The starting design is a 124-residue nanobody modelled against a tetrahydrofolate dehydrogenase/cyclohydrolase catalytic domain-containing protein from Eubacteriales. All structures and outcomes here are computed rather than measured, with each sequence change judged by how a predictive model rates the interface.

Target sequence: MDIDMNGLGSQYIKRSFESLTDDLEFLFERLNVPVCLAAVLIDGPNTAISRDLLRKTCDSLPIRYSEYLLPQNIGLEKVVALIESLNREKDIHGLIIEVPSSLESKLNLLYGYISPQKDIRLNDEDYHKIEKFGLDPHEKYILSILMMLEKAFNTAVYQA

Starting nanobody: QVQLQESGGGLVQPGGSLRLSCAASGRGFGLYYVGWFRQAPGKGREFVASINWNGDRTDYTDSVKGRFTISRDNAKNTMYLQMNNLKPEDTATYYCARGKVNGPLITESQYSHWGQGTQVTVSS

Folding the sequences together gives this model.
Amino acid sequence: MDIDMNGLGSQYIKRSFESLTDDLEFLFERLNVPVCLAAVLIDGPNTAISRDLLRKTCDSLPIRYSEYLLPQNIGLEKVVALIESLNREKDIHGLIIEVPSSLESKLNLLYGYISPQKDIRLNDEDYHKIEKFGLDPHEKYILSILMMLEKAFNTAVYQA
Amino acid sequence: QVQLQESGGGLVQPGGSLRLSCAASGRGFGLYYVGWFRQAPGKGREFVASINWNGDRTDYTDSVKGRFTISRDNAKNTMYLQMNNLKPEDTATYYCARGKVNGPLITESQYSHWGQGTQVTVSS
């Protein structure tokens, strides 16, 4: 007898939103800590889609979201300077970078500049967990955002 | 579960002042944007003013800039709209609303929780 993993996946996402909402509100109400995610996005067709989903996901949660949209022809030195300034912002608990396909080879270099505490990227175990739910690509991206935001929440708890 | 209650409306002469309050119960305003909208009879509800969680961002519709001031007191879970130099065109039912966290929020669809409204009438 096979279990319908698609139904479980959708419910898991809904429960993840609810749980993270409760945690974020509790942290602010009890400890006066407003959790904040910053996203550095280099403009391009695939990053436009990622940007829209990221913003909509964050807008469904009581989390501060700072978006830095940079032109596709931006010099990488300017991107690094922005990352270093965001590292110094005590209010930012997670920092993600999104680049168009043309700059994918530079992504690991750019992440090397992020403070370890703010690097909320998912590991292989996290992605394996996501794959178990049989989700479509849109849902997989939403769940990946939620899991990264949970890491940002944990950073905020540690620093409080 | 937040419930919003406006107060401070009334009848005032042109050039007069009123201060509207909006009290939040339950969880309060938290990190959420809060704002004021107004609706004149036979018209849609229009944006008046908004303020973010710590007050460092405010937005106003053009017709009220320099006359209205939005503020919030998170410790009291209360938001205010100070309305000065009132004009007959300001006559409306005023609603407070709570929206999402990240702004700017200047459209009705960005707000999910609404008060019942308080009447402001400006006439001689």

Residues are numbered sequentially along each chain, without an antibody numbering scheme. In the binder's CDR1, Arg27 forms salt bridges with Glu25 and Glu29 on a target helix. Beside it, Leu31 lies against the target's Phe28 and Pro34, while Tyr32 hydrogen-bonds to Glu25 and rests on Pro62. Trp53 of CDR2 covers the target's Phe28, Pro34 and Arg64. In CDR3, Lys100 pairs with the target's Asp59, Val101 sits against Pro62, Ile63 and Arg64, and Asn102 hydrogen-bonds to the backbone of Ile63 and Tyr65. Each mutant is built on and compared with the best design so far, called the baseline.

The mutant W53F, N102S is far less likely to bind, by the model. Phenylalanine offers a smaller ring than tryptophan to the target's Phe28 and Pro34, and serine may be too short to reach the backbone that the binder's Asn102 engages. The mutant has no reliable placement on the target, so both explanations are inferences.

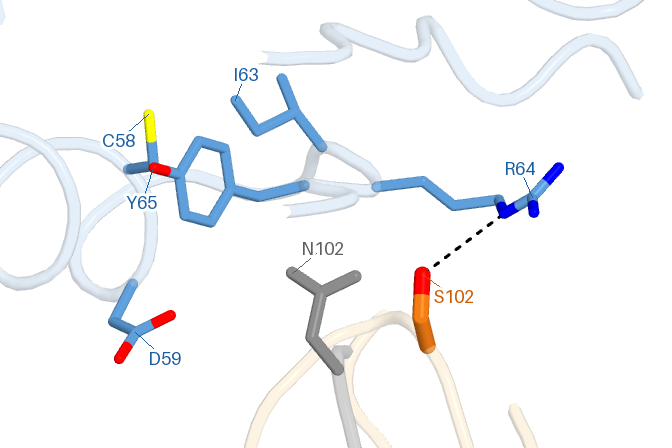
N102S is shown with the old side chain in gray, the new one in orange, and target residues including Asp59, Ile63 and Tyr65 in blue. These views use one predicted model apiece and draw its polar contacts as dashes; some don't hold up in repeat predictions, and the text doesn't count them.

G30Y with Y32M comes out far behind in the prediction. The binder's Gly30 only grazes the target's Phe28, and a tyrosine there adds bulk while restricting the loop's backbone. Methionine at position 32 keeps some greasy surface but has no hydroxyl for the target's Glu25. The model cannot settle on a complex that would distinguish these effects.

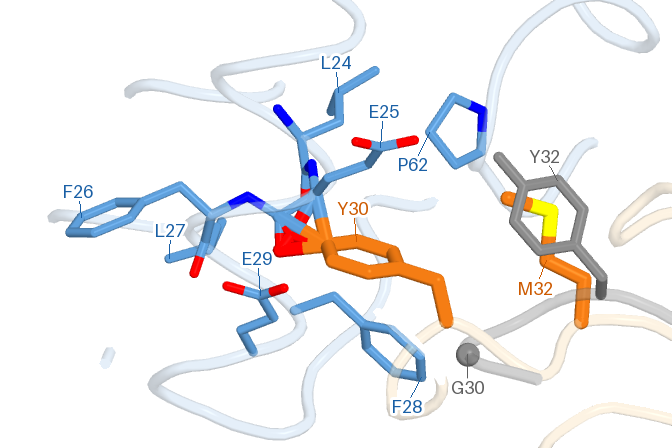
G30Y and Y32M are shown near the target's Glu25, Phe28 and Pro62.

Combining R27N and W53D is predicted to be very harmful. Asparagine lacks the charge and length with which the binder's Arg27 meets the target's Glu25 and Glu29. Aspartate replaces a broad ring with a small charged group, a poor chemical match for the target's Phe28 and Pro34. No dependable pose emerges.

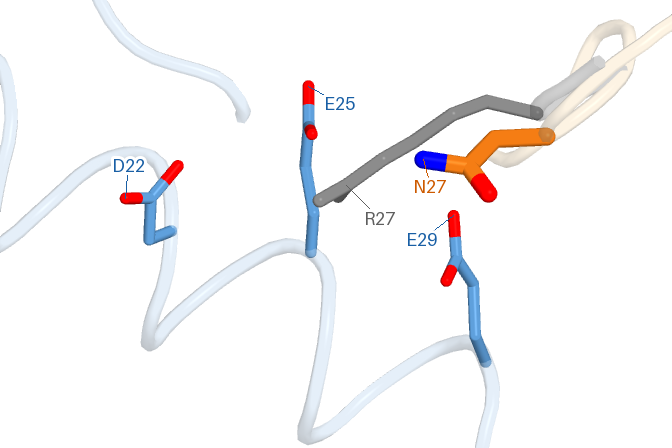
R27N, laid onto the baseline pose, is shown with the target's Asp22, Glu25 and Glu29.

The pair R27F, G30S also falls far behind in the prediction, with its position on the target uncertain. A phenyl ring cannot form salt bridges with the target's glutamates, which could account for the loss. Serine is a small addition at binder position 30, but it may still disfavor a loop shape that glycine allows.

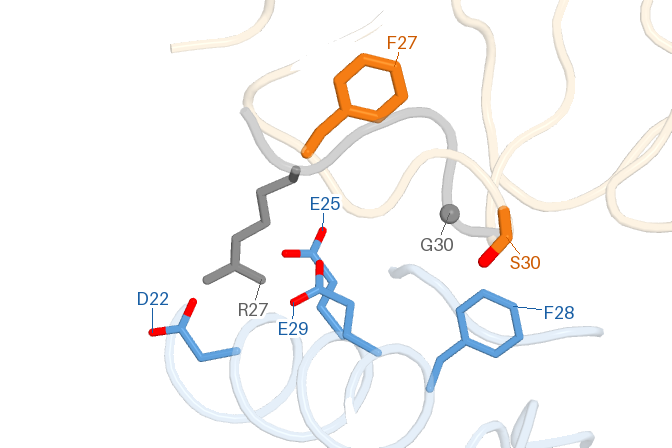
R27F and G30S, laid onto the baseline pose, are shown with the target's Glu25, Phe28 and Glu29.

With G30T and V101F, the nanobody is less likely to bind, by the model. Threonine puts a branched side chain at the CDR1 glycine, and phenylalanine may be too large for the place valine occupies against the target's Pro62, Ile63 and Arg64. The pose is too uncertain to confirm crowding at either site.

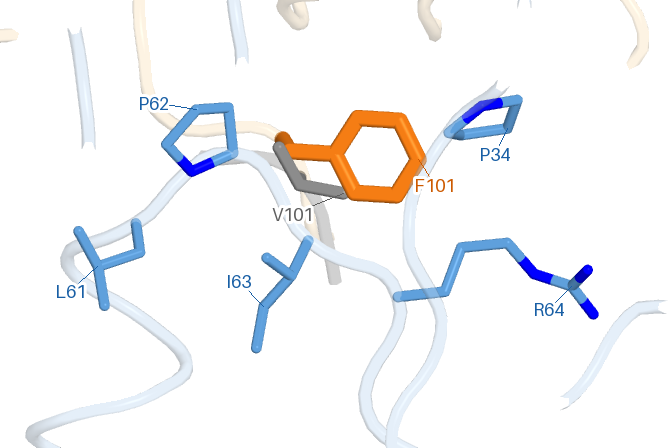
V101F is shown beside the target's Pro62, Ile63 and Arg64.

R27D together with N102H is predicted to do substantial harm, and yields no trustworthy complex. Aspartate reverses the charge facing the target's Glu25 and Glu29, so repulsion is plausible. Histidine can form hydrogen bonds, but its ring may not reproduce the geometry of the asparagine amide against the backbone of the target's Ile63 and Tyr65.

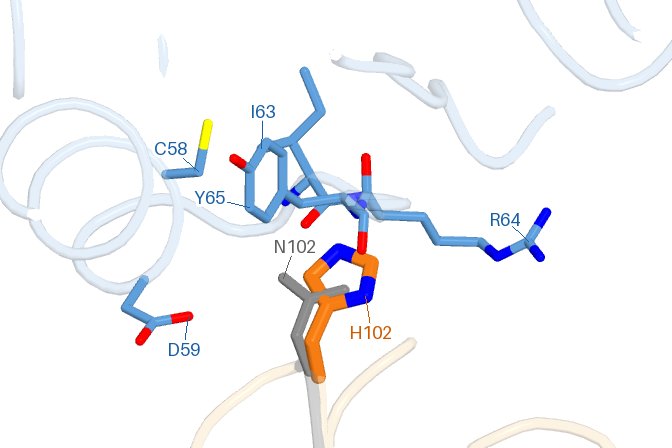
N102H, laid onto the baseline pose, is shown with the target's Ile63, Arg64 and Tyr65.

The mutant carrying Y32H and K100R trails the baseline by a wide margin in the prediction. Both changes look conservative, yet the model finds no convincing placement. Histidine is shorter than tyrosine and may fail to span the target's Pro62 and Glu25. Arginine preserves the positive charge facing the target's Asp59, though with a bulkier tip.

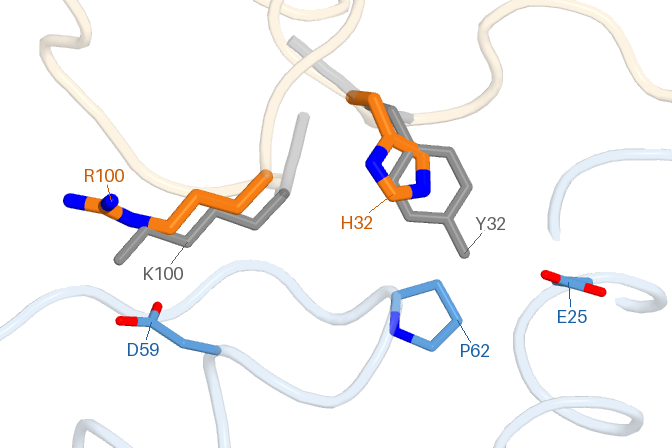
Y32H and K100R are shown with the target's Glu25, Asp59 and Pro62.

L31Y with Y32P is predicted to be harmful. The first mutation puts a larger ring where leucine meets the target's Phe28 and Pro34. The second removes the hydroxyl that bonds to Glu25 and constrains the CDR1 backbone. Without a reliable pose, there is no sign that the new tyrosine can stand in for the old one.

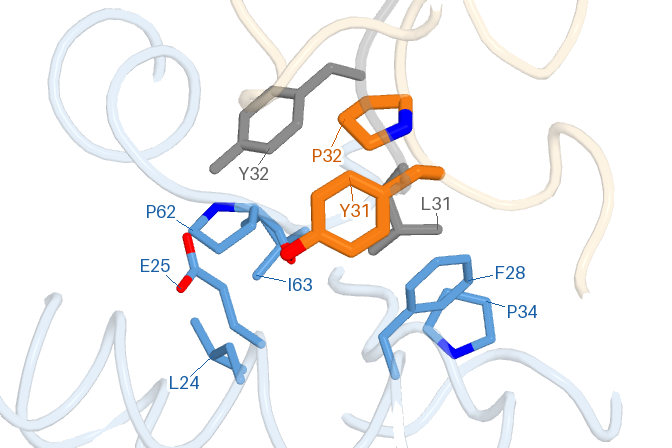
L31Y and Y32P are shown near the target's Glu25, Phe28, Pro34 and Pro62.

By the model, Y32N plus N102G makes binding much less likely and leaves the arrangement of the complex unresolved. Asparagine at binder position 32 is polar but lacks tyrosine's reach and ring. Glycine at position 102 has no side chain to bond to the target's backbone or lie against Arg64 and Tyr65, so both loops probably lose support.

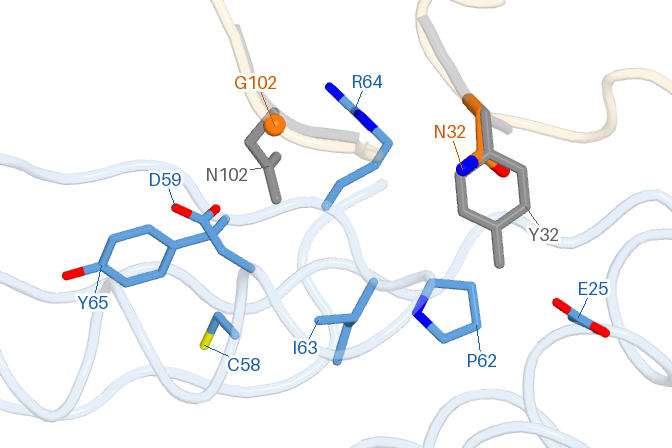
Y32N and N102G, laid onto the baseline pose, are shown with the target's Glu25, Pro62, Ile63 and Tyr65.

The mutant L31P, V101T comes out ahead in the prediction, and both mutations enter the baseline. The pose shifts, with the binder's Pro31 keeping leucine's contacts on Phe28 and Pro34 and also reaching Pro62, Ile63 and Arg64. Its compact ring may suit this largely nonpolar patch while stiffening CDR1. The binder's Thr101, similar to valine in shape but bearing a hydroxyl, now hydrogen-bonds to the backbone of the target's Asp59 and lies against Ser60 and Leu61.

The shift has costs as well. The binder's Tyr32 loses its bond to Glu25, and Arg27 exchanges its salt bridges for contact with the target's Phe28 and hydrogen bonds to the backbone of Glu29 and Arg30. The net gain cannot be assigned to either mutation alone.

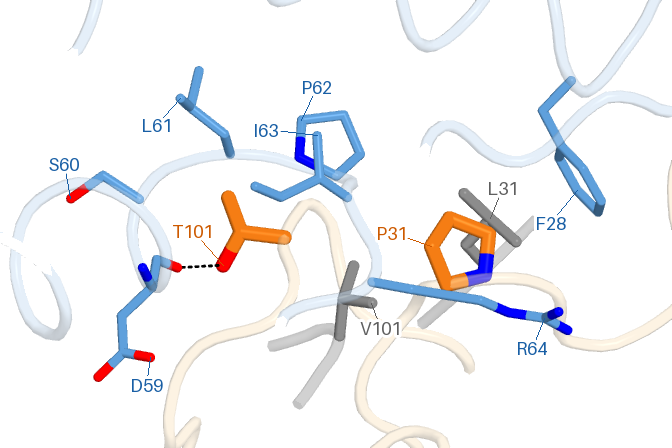
L31P and V101T are shown with the target's Phe28, Asp59, Pro62 and Arg64.

Adding R27L and R98L to this baseline is predicted to be harmful. The binder's Leu27 still lies against the target's Phe28, Glu29 and Asn32, but cannot make arginine's hydrogen bonds to the backbone. In CDR3, Arg98 forms a salt bridge with Glu29 in the baseline, whereas Leu98 makes no consistent contact. Nonpolar bulk appears to be a poor substitute for these polar interactions.

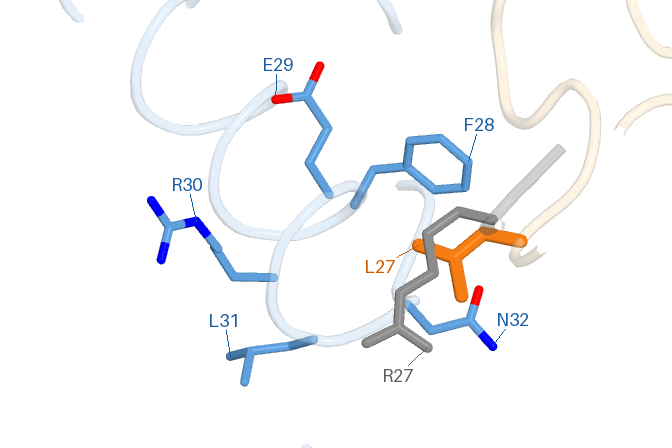
R27L is shown with the target's Phe28, Glu29, Arg30 and Asn32.

K100G with S112T is predicted to be helpful, and the pair is carried forward. Local contacts do not explain the gain, since the binder's Lys100 by now only brushes the target's Glu25 and Pro62, and neither Gly100 nor either residue at position 112 touches the target consistently. The pose moves again, perhaps because glycine lets CDR3 settle differently. The binder's Arg27 gives up Phe28 and its bonds to the backbone of Glu29 and Arg30, gaining salt bridges with Asp22 and Glu25 and a hydrogen bond to the Asp22 backbone. In the new baseline, Tyr32 again bonds to the target's Glu25, and Thr101 lies against Pro62, Ile63 and Arg64.

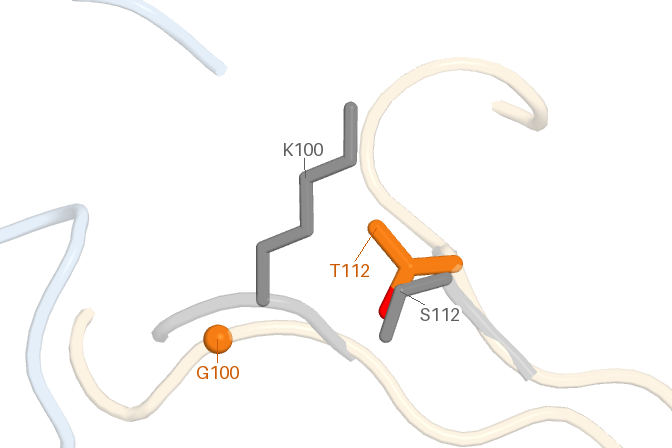
K100G and S112T are shown with the old binder laid onto the new pose and no target residue near enough to be drawn.

The mutant G30K, R98Q is less likely to bind than this baseline, by the model. The binder's Lys30 does form a salt bridge with the target's Glu29, but Arg27 loses its own bridge to that residue, its bond to the Asp22 backbone and its contact with Phe26. Gln98 also gives up arginine's marginal contact with Glu25. The lysine may be competing with Arg27 for a partner, so that a new salt bridge brings no net benefit.

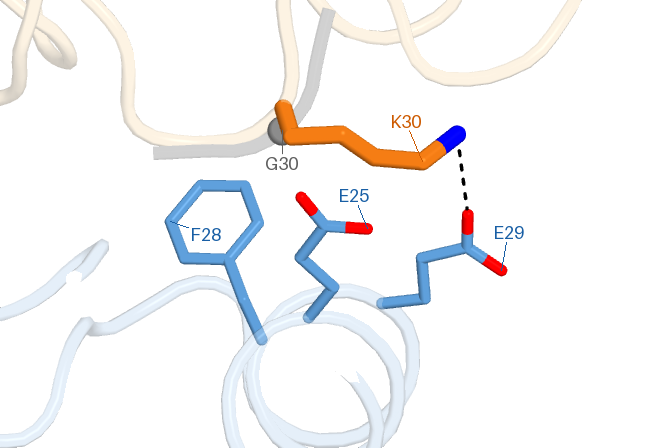
G30K is shown with the target's Glu25, Phe28 and Glu29.

G30D combined with Y32F lands far behind in the prediction, with no credible pose. Phenylalanine retains the ring that rests on the target's Pro62 but lacks the hydroxyl for Glu25, while aspartate brings negative charge close to an acidic helix. Because the two arrive together, the result does not isolate the value of that hydroxyl.

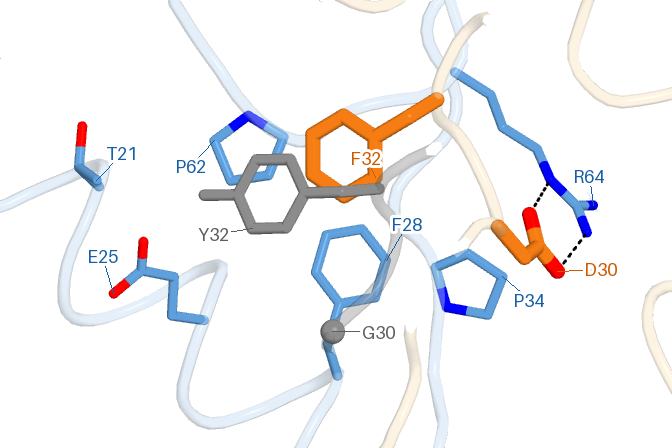
G30D and Y32F are shown near the target's Glu25, Phe28 and Pro62.

The prediction puts N52D, T101V behind the baseline. The binder's restored Val101 touches the same target residues as threonine, namely Pro62, Ile63 and Arg64, and position 52 in CDR2 makes no lasting contact before or after. The contacts therefore leave the loss unexplained, although the added negative charge or the missing hydroxyl could act indirectly.

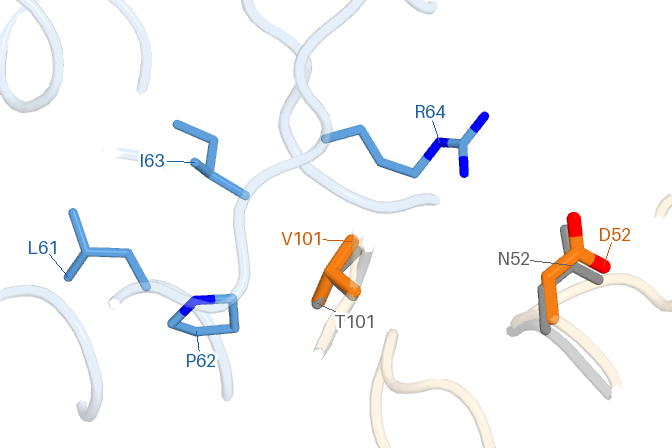
N52D and T101V are shown with the target's Leu61, Pro62, Ile63 and Arg64.

P31V and Y32G together are predicted to be strongly harmful, and the model no longer places the nanobody with confidence. Valine remains nonpolar for the target's Phe28 and Pro34 but lacks proline's backbone constraint. Glycine removes everything the tyrosine side chain offers to Glu25 and Pro62, and the pair probably leaves CDR1 looser.

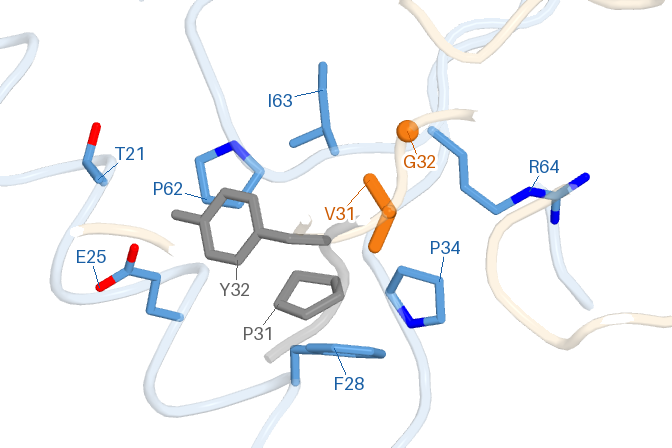
P31V and Y32G are shown with the target's Glu25, Phe28, Pro34 and Pro62.

The mutant R27Q, Y32W is much less likely to bind, by the model, and its pose is uncertain. Glutamine can donate hydrogen bonds but cannot replace arginine's salt bridges with the target's Asp22, Glu25 and Glu29. Tryptophan is aromatic, but it is wider than tyrosine and holds its donor in a different place, which may not suit Glu25.

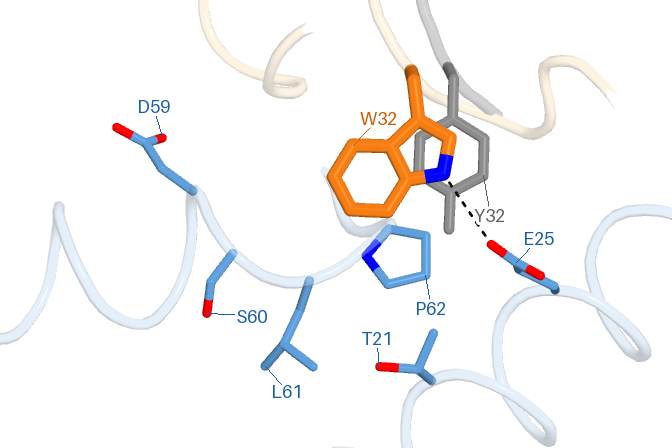
Y32W is shown with the target's Glu25, Asp59 and Pro62.

The best design overall carries L31P, K100G, V101T and S112T. It comes out far ahead of the starting nanobody in the prediction, and its interface is modelled with confidence.

Final nanobody: QVQLQESGGGLVQPGGSLRLSCAASGRGFGPYYVGWFRQAPGKGREFVASINWNGDRTDYTDSVKGRFTISRDNAKNTMYLQMNNLKPEDTATYYCARGGTNGPLITESQYTHWGQGTQVTVSS

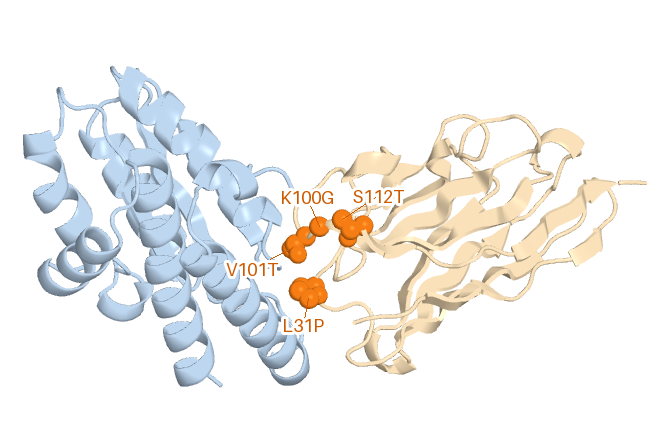
The whole final complex is shown with the target in pale blue, the binder in pale orange, and the side chains that differ from the start as orange spheres.

For this target, the predictions favor a binder that joins an acidic helix to a neighboring nonpolar patch and an accessible stretch of backbone. At the helix, they favor a long, positive side chain at binder position 27, where arginine reaches Asp22, Glu25 and Glu29, and tyrosine at position 32, which bonds to Glu25 while resting on Pro62. The patch around the target's Phe28 and Pro34 is served by compact Pro31 and the broad ring of Trp53. In CDR3, the preferred design has a small branched residue, Thr101, against Pro62, Ile63 and Arg64, and an amide, Asn102, that bonds to Asp59 and the backbone of Ile63 and Tyr65. The starting salt bridge from Lys100 appears dispensable.

The predictions argue against removing or reversing the charge of the binder's Arg27, replacing Tyr32 even with another aromatic residue, shrinking Trp53, exchanging Asn102, or adding a side chain at Gly30. Every mutation was tested with a partner, so these preferences rest on recurring patterns and modelled contacts, and whether any of the designs binds in an experiment remains unknown.